Designing a minibinder for an XRE family transcriptional regulator

The starting design is a 64-residue minibinder that lays its second and third helices, along with a loop, against an XRE family transcriptional regulator from Campylobacterota. All structures and binding effects here, however plausible, are computed rather than measured.

Target sequence: MKSLSLVKDEDINNFYKLVSQNVKRIRNEKNKPQLDLVLEMGLKSTAFYSRCENFKDNHHFNMEHIFKIAIILNVDIKDFFQGIEIKDNSKELS

Starting binder sequence: SEEEADEALDLYDVVTTPEGNQLFARRFLELVQAGDEEGLDRLIARLIRRIIRQMARRAAEAAQ

Predicted complex (target, then binder):
């Protein structure tokens, strides 16, 4: 039964945290100011963007945001999912 | 079926809802854990199509 996967809520939060870290890294590599992204994405709040990019209080981008950011930065959306893995707790329990 | 559930979630704006965000992340992580590279490519392609479809729907609604 597929519903018995080992994916925990903690892993899902970590997934979005890592996405935010990748967005920040790639935006900086492209020398793109946050304000420029906010304006090009049509967002109304730079505070909202900053909160998502820094995963503040578990705020994260939704997938539409991530898609738009990929287009604006001219990168493959897969780049924002790089390095995402599930923590292997079985090794820590031994 | 998973295909039917995925298509139904387009109607609930799966890419912008908490439930949809959790579903995508869960399936992504399951495929990573299984080492299923083809599955990851298909999941991302499906995600992109859903996003484009939702954006087109909103644009059409705003034009009315």

The binder's second helix covers target V7, I12, F15, Y16 and F81, its third runs along target M63, E64, F67 and K78, and the loop meets the target backbone at M63. Each candidate adds binder mutations to the best design so far, called the parent sequence.

How would R26L/L29F change the interaction with the target? Binder R26 touches target V7 and I12, hydrogen-bonds to the V7 backbone and forms a salt bridge with D9, while L29 sits among target V7, D11, F15 and I86. The mutations are predicted to weaken it greatly. F29 reaches more of the target, but L26 keeps only nonpolar contacts and the loop loses its bond to M63. These polar losses may outweigh the added packing.

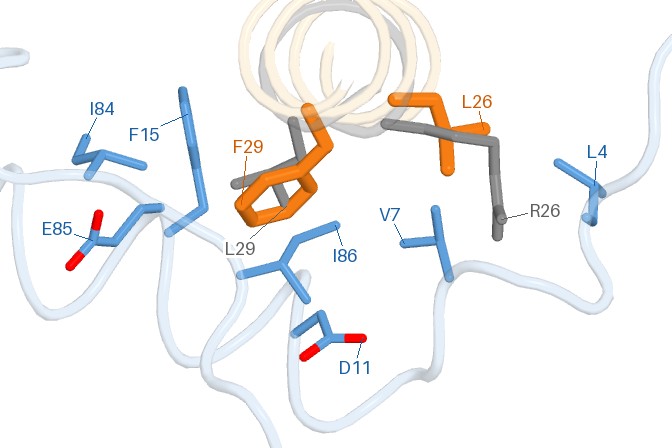
R26L/L29F near target V7, D11, F15 and I86, with old side chains gray, new ones orange and target residues blue. Here and below, any dashes link polar atoms that lie close in one sampled model; the discussion ignores those that don't recur across predictions.

If we make V15G/T16S/A25Y/M55N, do we lose affinity? In the loop, V15 bonds to target M63 and T16 grazes N62 and E64; A25 faces target I12, F15 and Y16, and M55 meets E64 and F67. Yes, predicted affinity falls sharply, and no reliable binding arrangement emerges. Tyrosine may crowd the space that alanine fits, though any of the mutations could contribute.

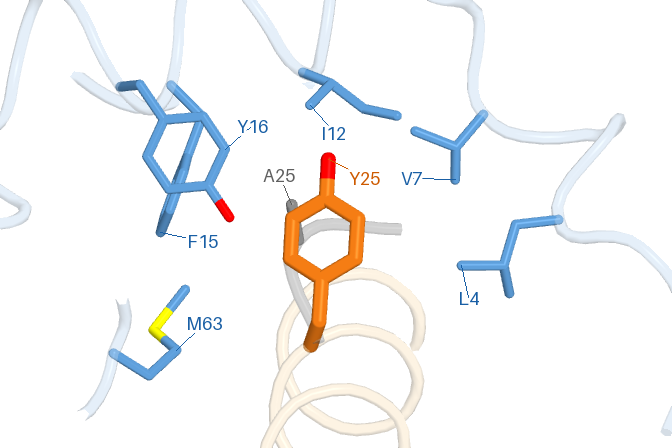
A25Y beside target I12, F15 and Y16.

Does Q22H/A25L/L29Y/V32F bind better than the parent sequence? Along the second helix, Q22 touches target I12, A25 and L29 share F15, and V32 skims I84 and E85. No, predicted binding declines steeply, and the binder cannot be placed with confidence. Several larger side chains on one face may keep the helix from seating.

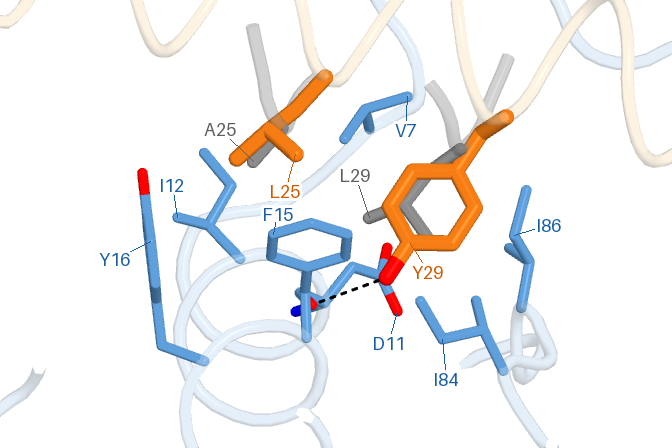
A25L and L29Y among target V7, I12, F15, Y16 and I86.

Would you expect V15I/Q22L/V32K/I51P to destabilise the complex? V15 meets target M63 and E64, Q22 touches I12, V32 brushes I84 and E85, and I51 rests against M63, E64 and F67. Yes, the complex is likely destabilised. I15 bonds to the backbone of E64 instead of M63, P51 makes no lasting contact, and binder R58 loses its salt bridge to E64. Proline, lacking a backbone NH, may distort the third helix.

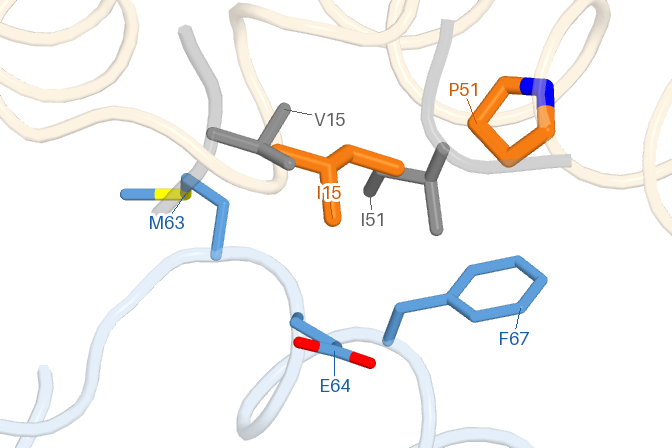
V15I and I51P near target M63, E64 and F67.

What would V15G/R26V/E30P/Q33Y do to the interaction? V15 bonds to target M63, R26 to V7 and D9, and E30 to S5, while Q33 leans on I86. They would weaken it severely in the prediction, which leaves the binder's position uncertain. Removing the arginine, loosening the loop with glycine and putting proline in a helix are all plausible causes.

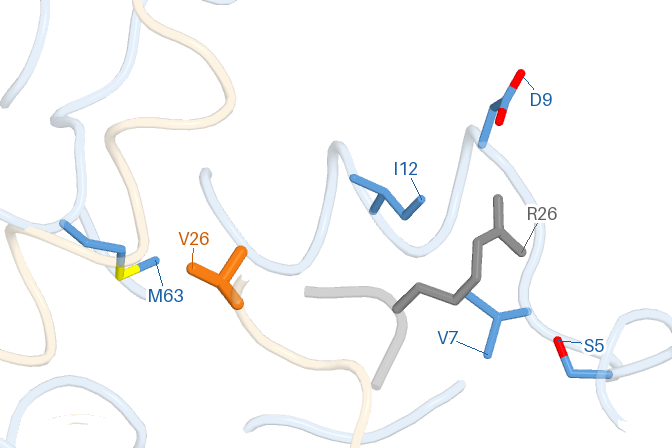
R26V overlaid on the parent sequence's pose, near target S5, V7, D9 and I12.

Does V15A/N21S cost affinity? V15 lies against target E64 and bonds to M63, while N21 hydrogen-bonds to target Y16 and also touches H60. No, predicted affinity rises, and this candidate becomes the parent sequence. The A15 backbone bonds to target N62, M63 and E64, and S21 keeps Y16 while giving up H60. Smaller side chains may let the loop settle closer, though neither mutation is tested alone.

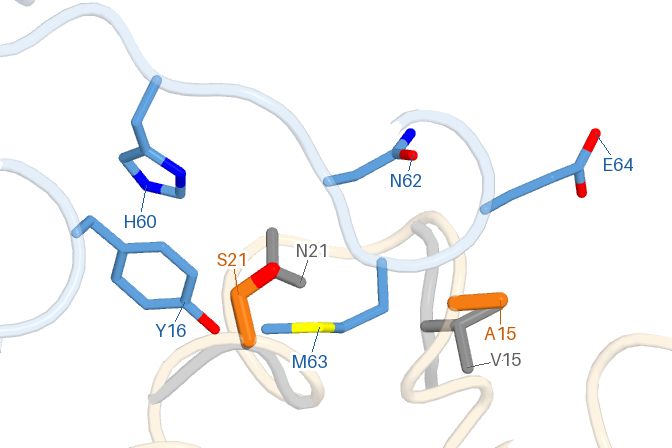
V15A/N21S with target Y16, H60, N62, M63 and E64.

Compared with the parent sequence, does R26W/I44Q improve binding? R26 engages target V7, D9 and I12, and I44 lies against target K78 and F81. No, modelled binding is much poorer. W26 retains only a nonpolar contact with V7, whereas Q44 keeps the same neighbours as isoleucine. The arginine's lost bonds probably matter, and a polar glutamine beside F81 may add to the cost.

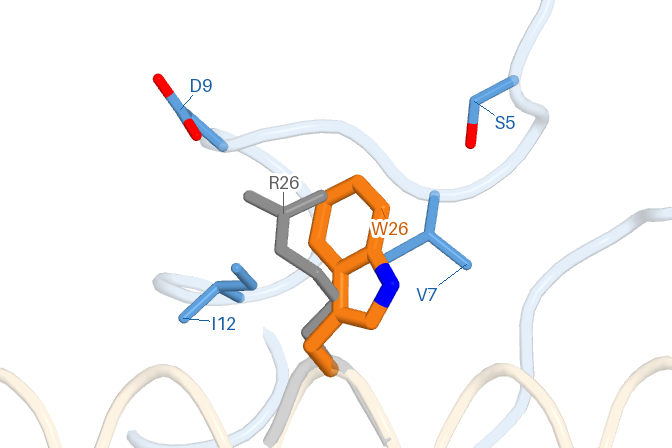
R26W beside target S5, V7, D9 and I12.

Should S21W/Q22L/L29R/M55R make the complex less stable? S21 contacts target Y16, Q22 touches I12, L29 fills the patch around V7, F15 and I86, and M55 meets E64 and F67. Yes, the complex is likely far less stable, with no dependable model of how it assembles. One possible cause is the charge of R29 in a largely hydrophobic site.

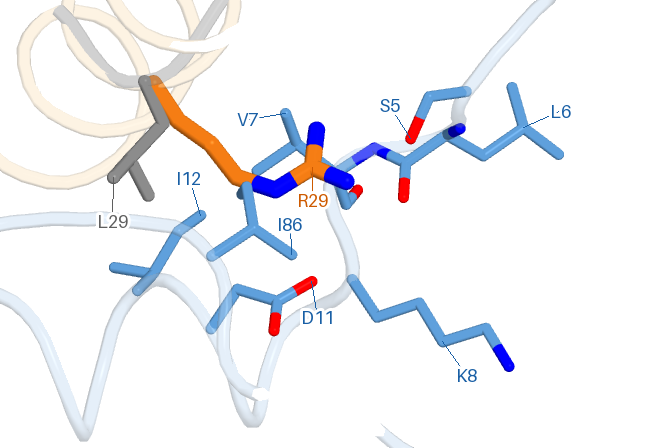
L29R overlaid on the parent sequence's pose, near target V7, D11, I12 and I86.

How would L11K/A45D/I51V/Q54S affect the interaction? Only I51 is in steady contact, with target M63, E64 and F67. They are predicted to strengthen it, and all four are carried forward. V51 keeps the same partners, binder Q33 gains target L6 and binder L47 gains F81, although A15 stops nestling against E64. A slightly different seating may help, but the contacts single out no mutation.

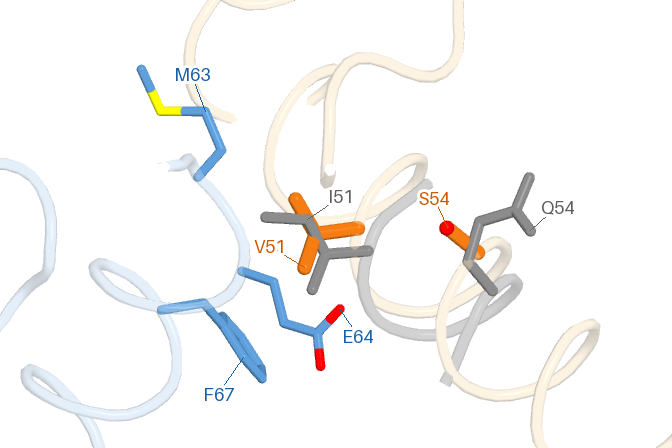
I51V and Q54S near target M63, E64 and F67.

If we introduce F24L/R26K, is affinity lost? F24 sits among target F15, M63 and F81, and R26 engages V7, D9 and I12. Yes, computed affinity drops a long way. L24 reaches only M63, and K26 touches V7 without either of the arginine's polar bonds. Both swaps look conservative, but leucine seems too small to span the site, and positive charge alone may not replace arginine's hydrogen-bonding geometry.

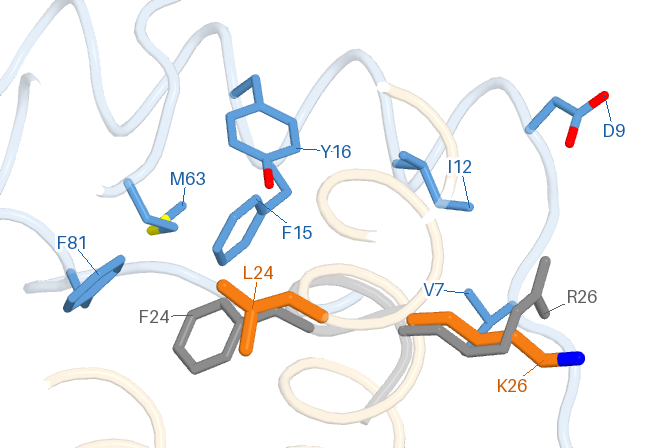
F24L/R26K with target V7, D9, F15, M63 and F81.

Is A15K/V32H an improvement on the parent sequence? A15 pairs with the backbone of target M63 and E64, and V32 now rests on target E85. No, predicted binding declines greatly. H32 gains a hydrogen bond to the I84 backbone, but K15 loses the backbone bond to E64, and the recently gained contacts of binder Q33 and L47 disappear. A long side chain may hinder the loop's close approach.

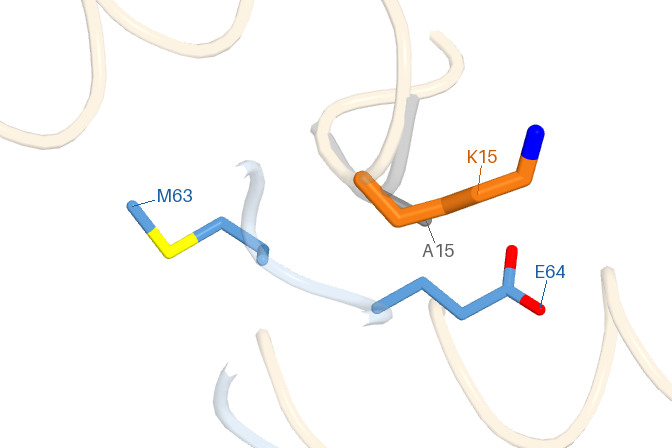
A15K beside target M63 and E64.

Would you expect E4H/A25F to unsettle the complex? E4 has no regular target partner, while A25 faces target I12, F15 and Y16. Yes, the complex is likely destabilised, and by a lot. F25 extends to target V19, M63, F81 and I84, but binder S21 loses its bond to Y16, F24 its contact with F15, and R26 its salt bridge to D9. The ring appears to win contacts at its neighbours' expense.

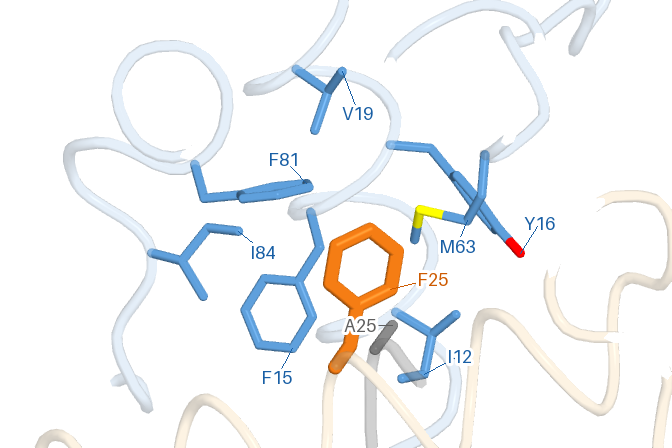
A25F among target F15, Y16, V19, M63, F81 and I84.

How would F24M/D41Y alter the interaction? F24 spans target F15, M63 and F81, and D41 forms a salt bridge with target K78. They are expected to weaken it. M24 keeps F15 and M63 but misses F81, as does binder L47, and Y41 merely lies against K78. Thinner coverage of F81, the lost charge pair or both could be responsible.

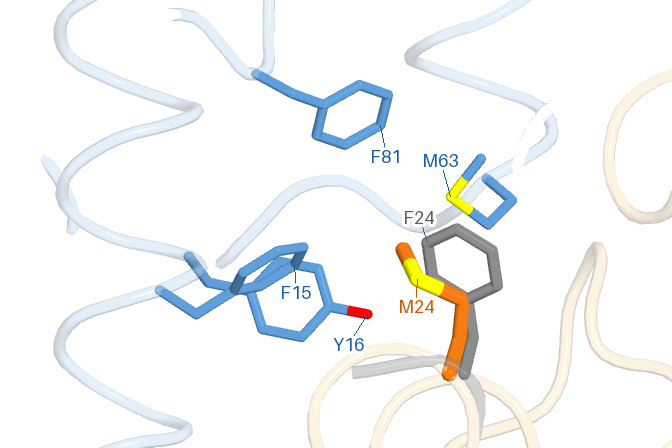
F24M with target F15, Y16, M63 and F81.

Do we give up affinity with T16V/Q22D? T16 only grazes target N62 and E64, and Q22 touches target I12. No, we gain predicted affinity, and this becomes the parent sequence. V16 settles against E64, D22 hydrogen-bonds to target Y16 through both backbone and side chain, and binder S21 adds a bond to Y16. Some packing around that tyrosine is lost, but the polar network, the new loop contact or both seem to more than compensate.

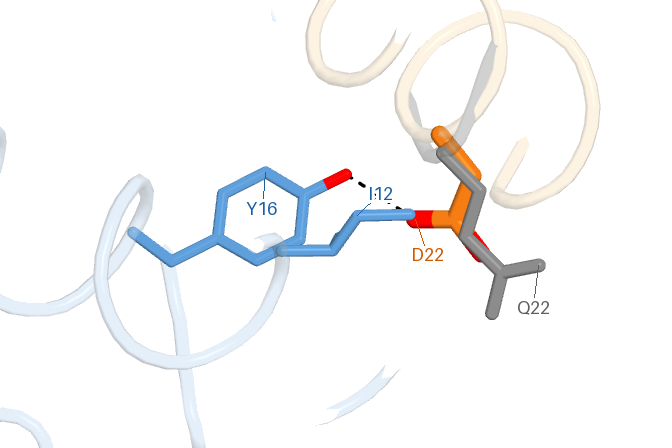
Q22D near target I12 and Y16.

Does F28Y/R49P bind more tightly than the parent sequence? F28 lies among target F15, F81 and I84, while R49 has no steady partner there. No, predicted binding is on a par, and the parent sequence stays. Y28 keeps those contacts and bonds to the F81 backbone; binder D45 gains a salt bridge to target K78, while L47 loses F81. The gains may be minor, or offset by proline in the third helix.

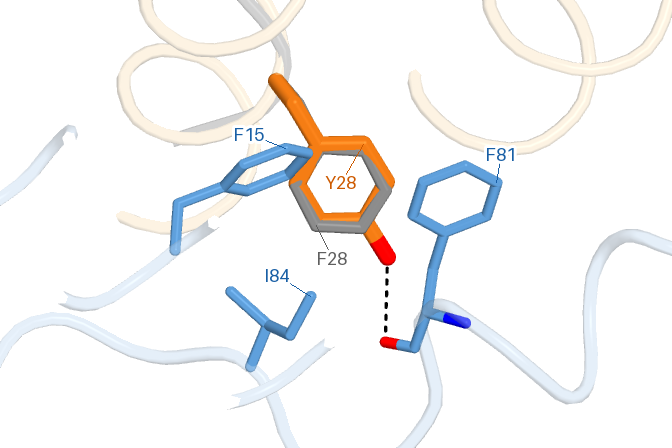
F28Y among target F15, F81 and I84.

Is Y12H/D13N likely to destabilise the complex? Neither loop residue makes sustained contact with the target. Yes, the complex is predicted to be less stable. The replacements make no sustained contact either, so the interface does not explain the result. An effect on the loop's shape is possible.

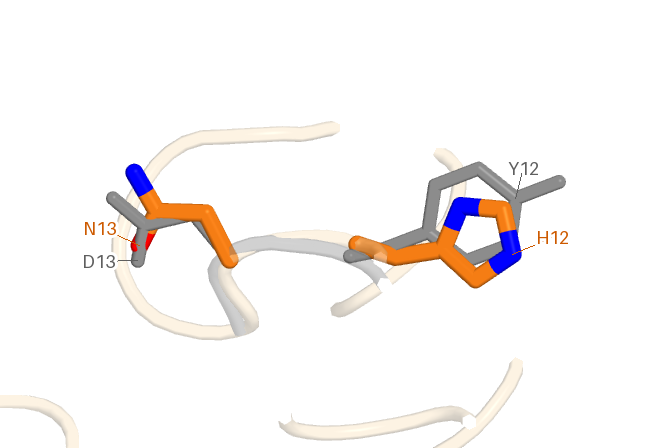
Y12H/D13N, with no target residue close enough to show.

If we make E38A/A56R, does affinity suffer? Both residues sit in the third helix without a lasting hold on the target. No, predicted affinity is about the same, and the parent sequence is retained. A38 and R56 do not engage the target either, which probably explains the indifference.

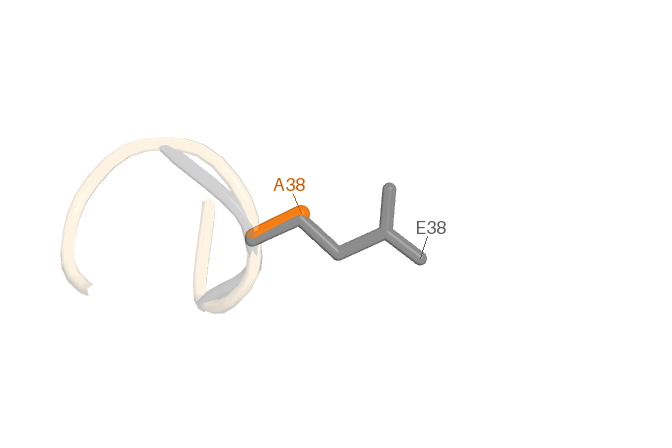
E38A, with no target residue near enough to draw.

The best design overall carries L11K/V15A/T16V/N21S/Q22D/A45D/I51V/Q54S. It is predicted to bind far better than the starting design, through a confidently modelled interface.

Final binder sequence: SEEEADEALDKYDVAVTPEGSDLFARRFLELVQAGDEEGLDRLIDRLIRRVIRSMARRAAEAAQ

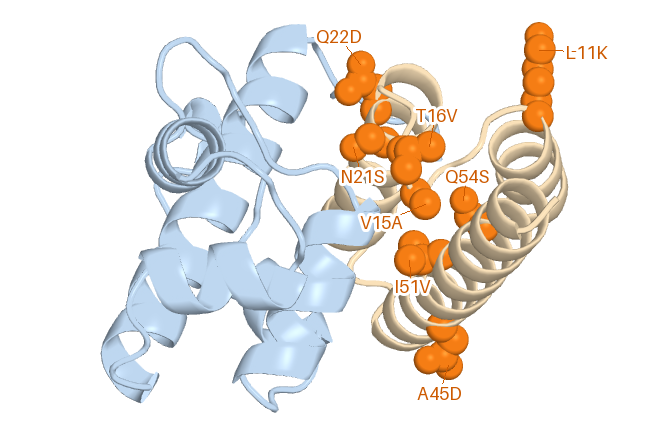
The final complex, with the target pale blue, the binder pale orange and side chains that differ from the start as orange spheres.

So what does this target want from a binder? The predictions favor a hydrophobic face over target F15, M63 and F81, with aromatic rings at binder positions 24 and 28, a small alanine at 25 and leucine at 29. In the third helix, binder I44, L47, I48, V51, I52 and M55 extend that face from target K78 to F67, flanked by salt bridges from D41 to K78 and from R58 to E64.

Around this core, they favor alanine at binder position 15, whose backbone pairs with target M63 and E64, valine at 16, and short polar residues at 21 and 22 that bond to target Y16. Arginine is preferred at 26, perhaps for its bond to the V7 backbone, which persists in the final model although the D9 salt bridge does not.

The predictions argue against bulk at 25, losing the ring at 24, replacing R26, lysine or glycine at 15, and proline at helical positions that touch the target. Binder Y12 and D13 also seem worth keeping. Because every candidate combines mutations, each preference for a single position remains an inference.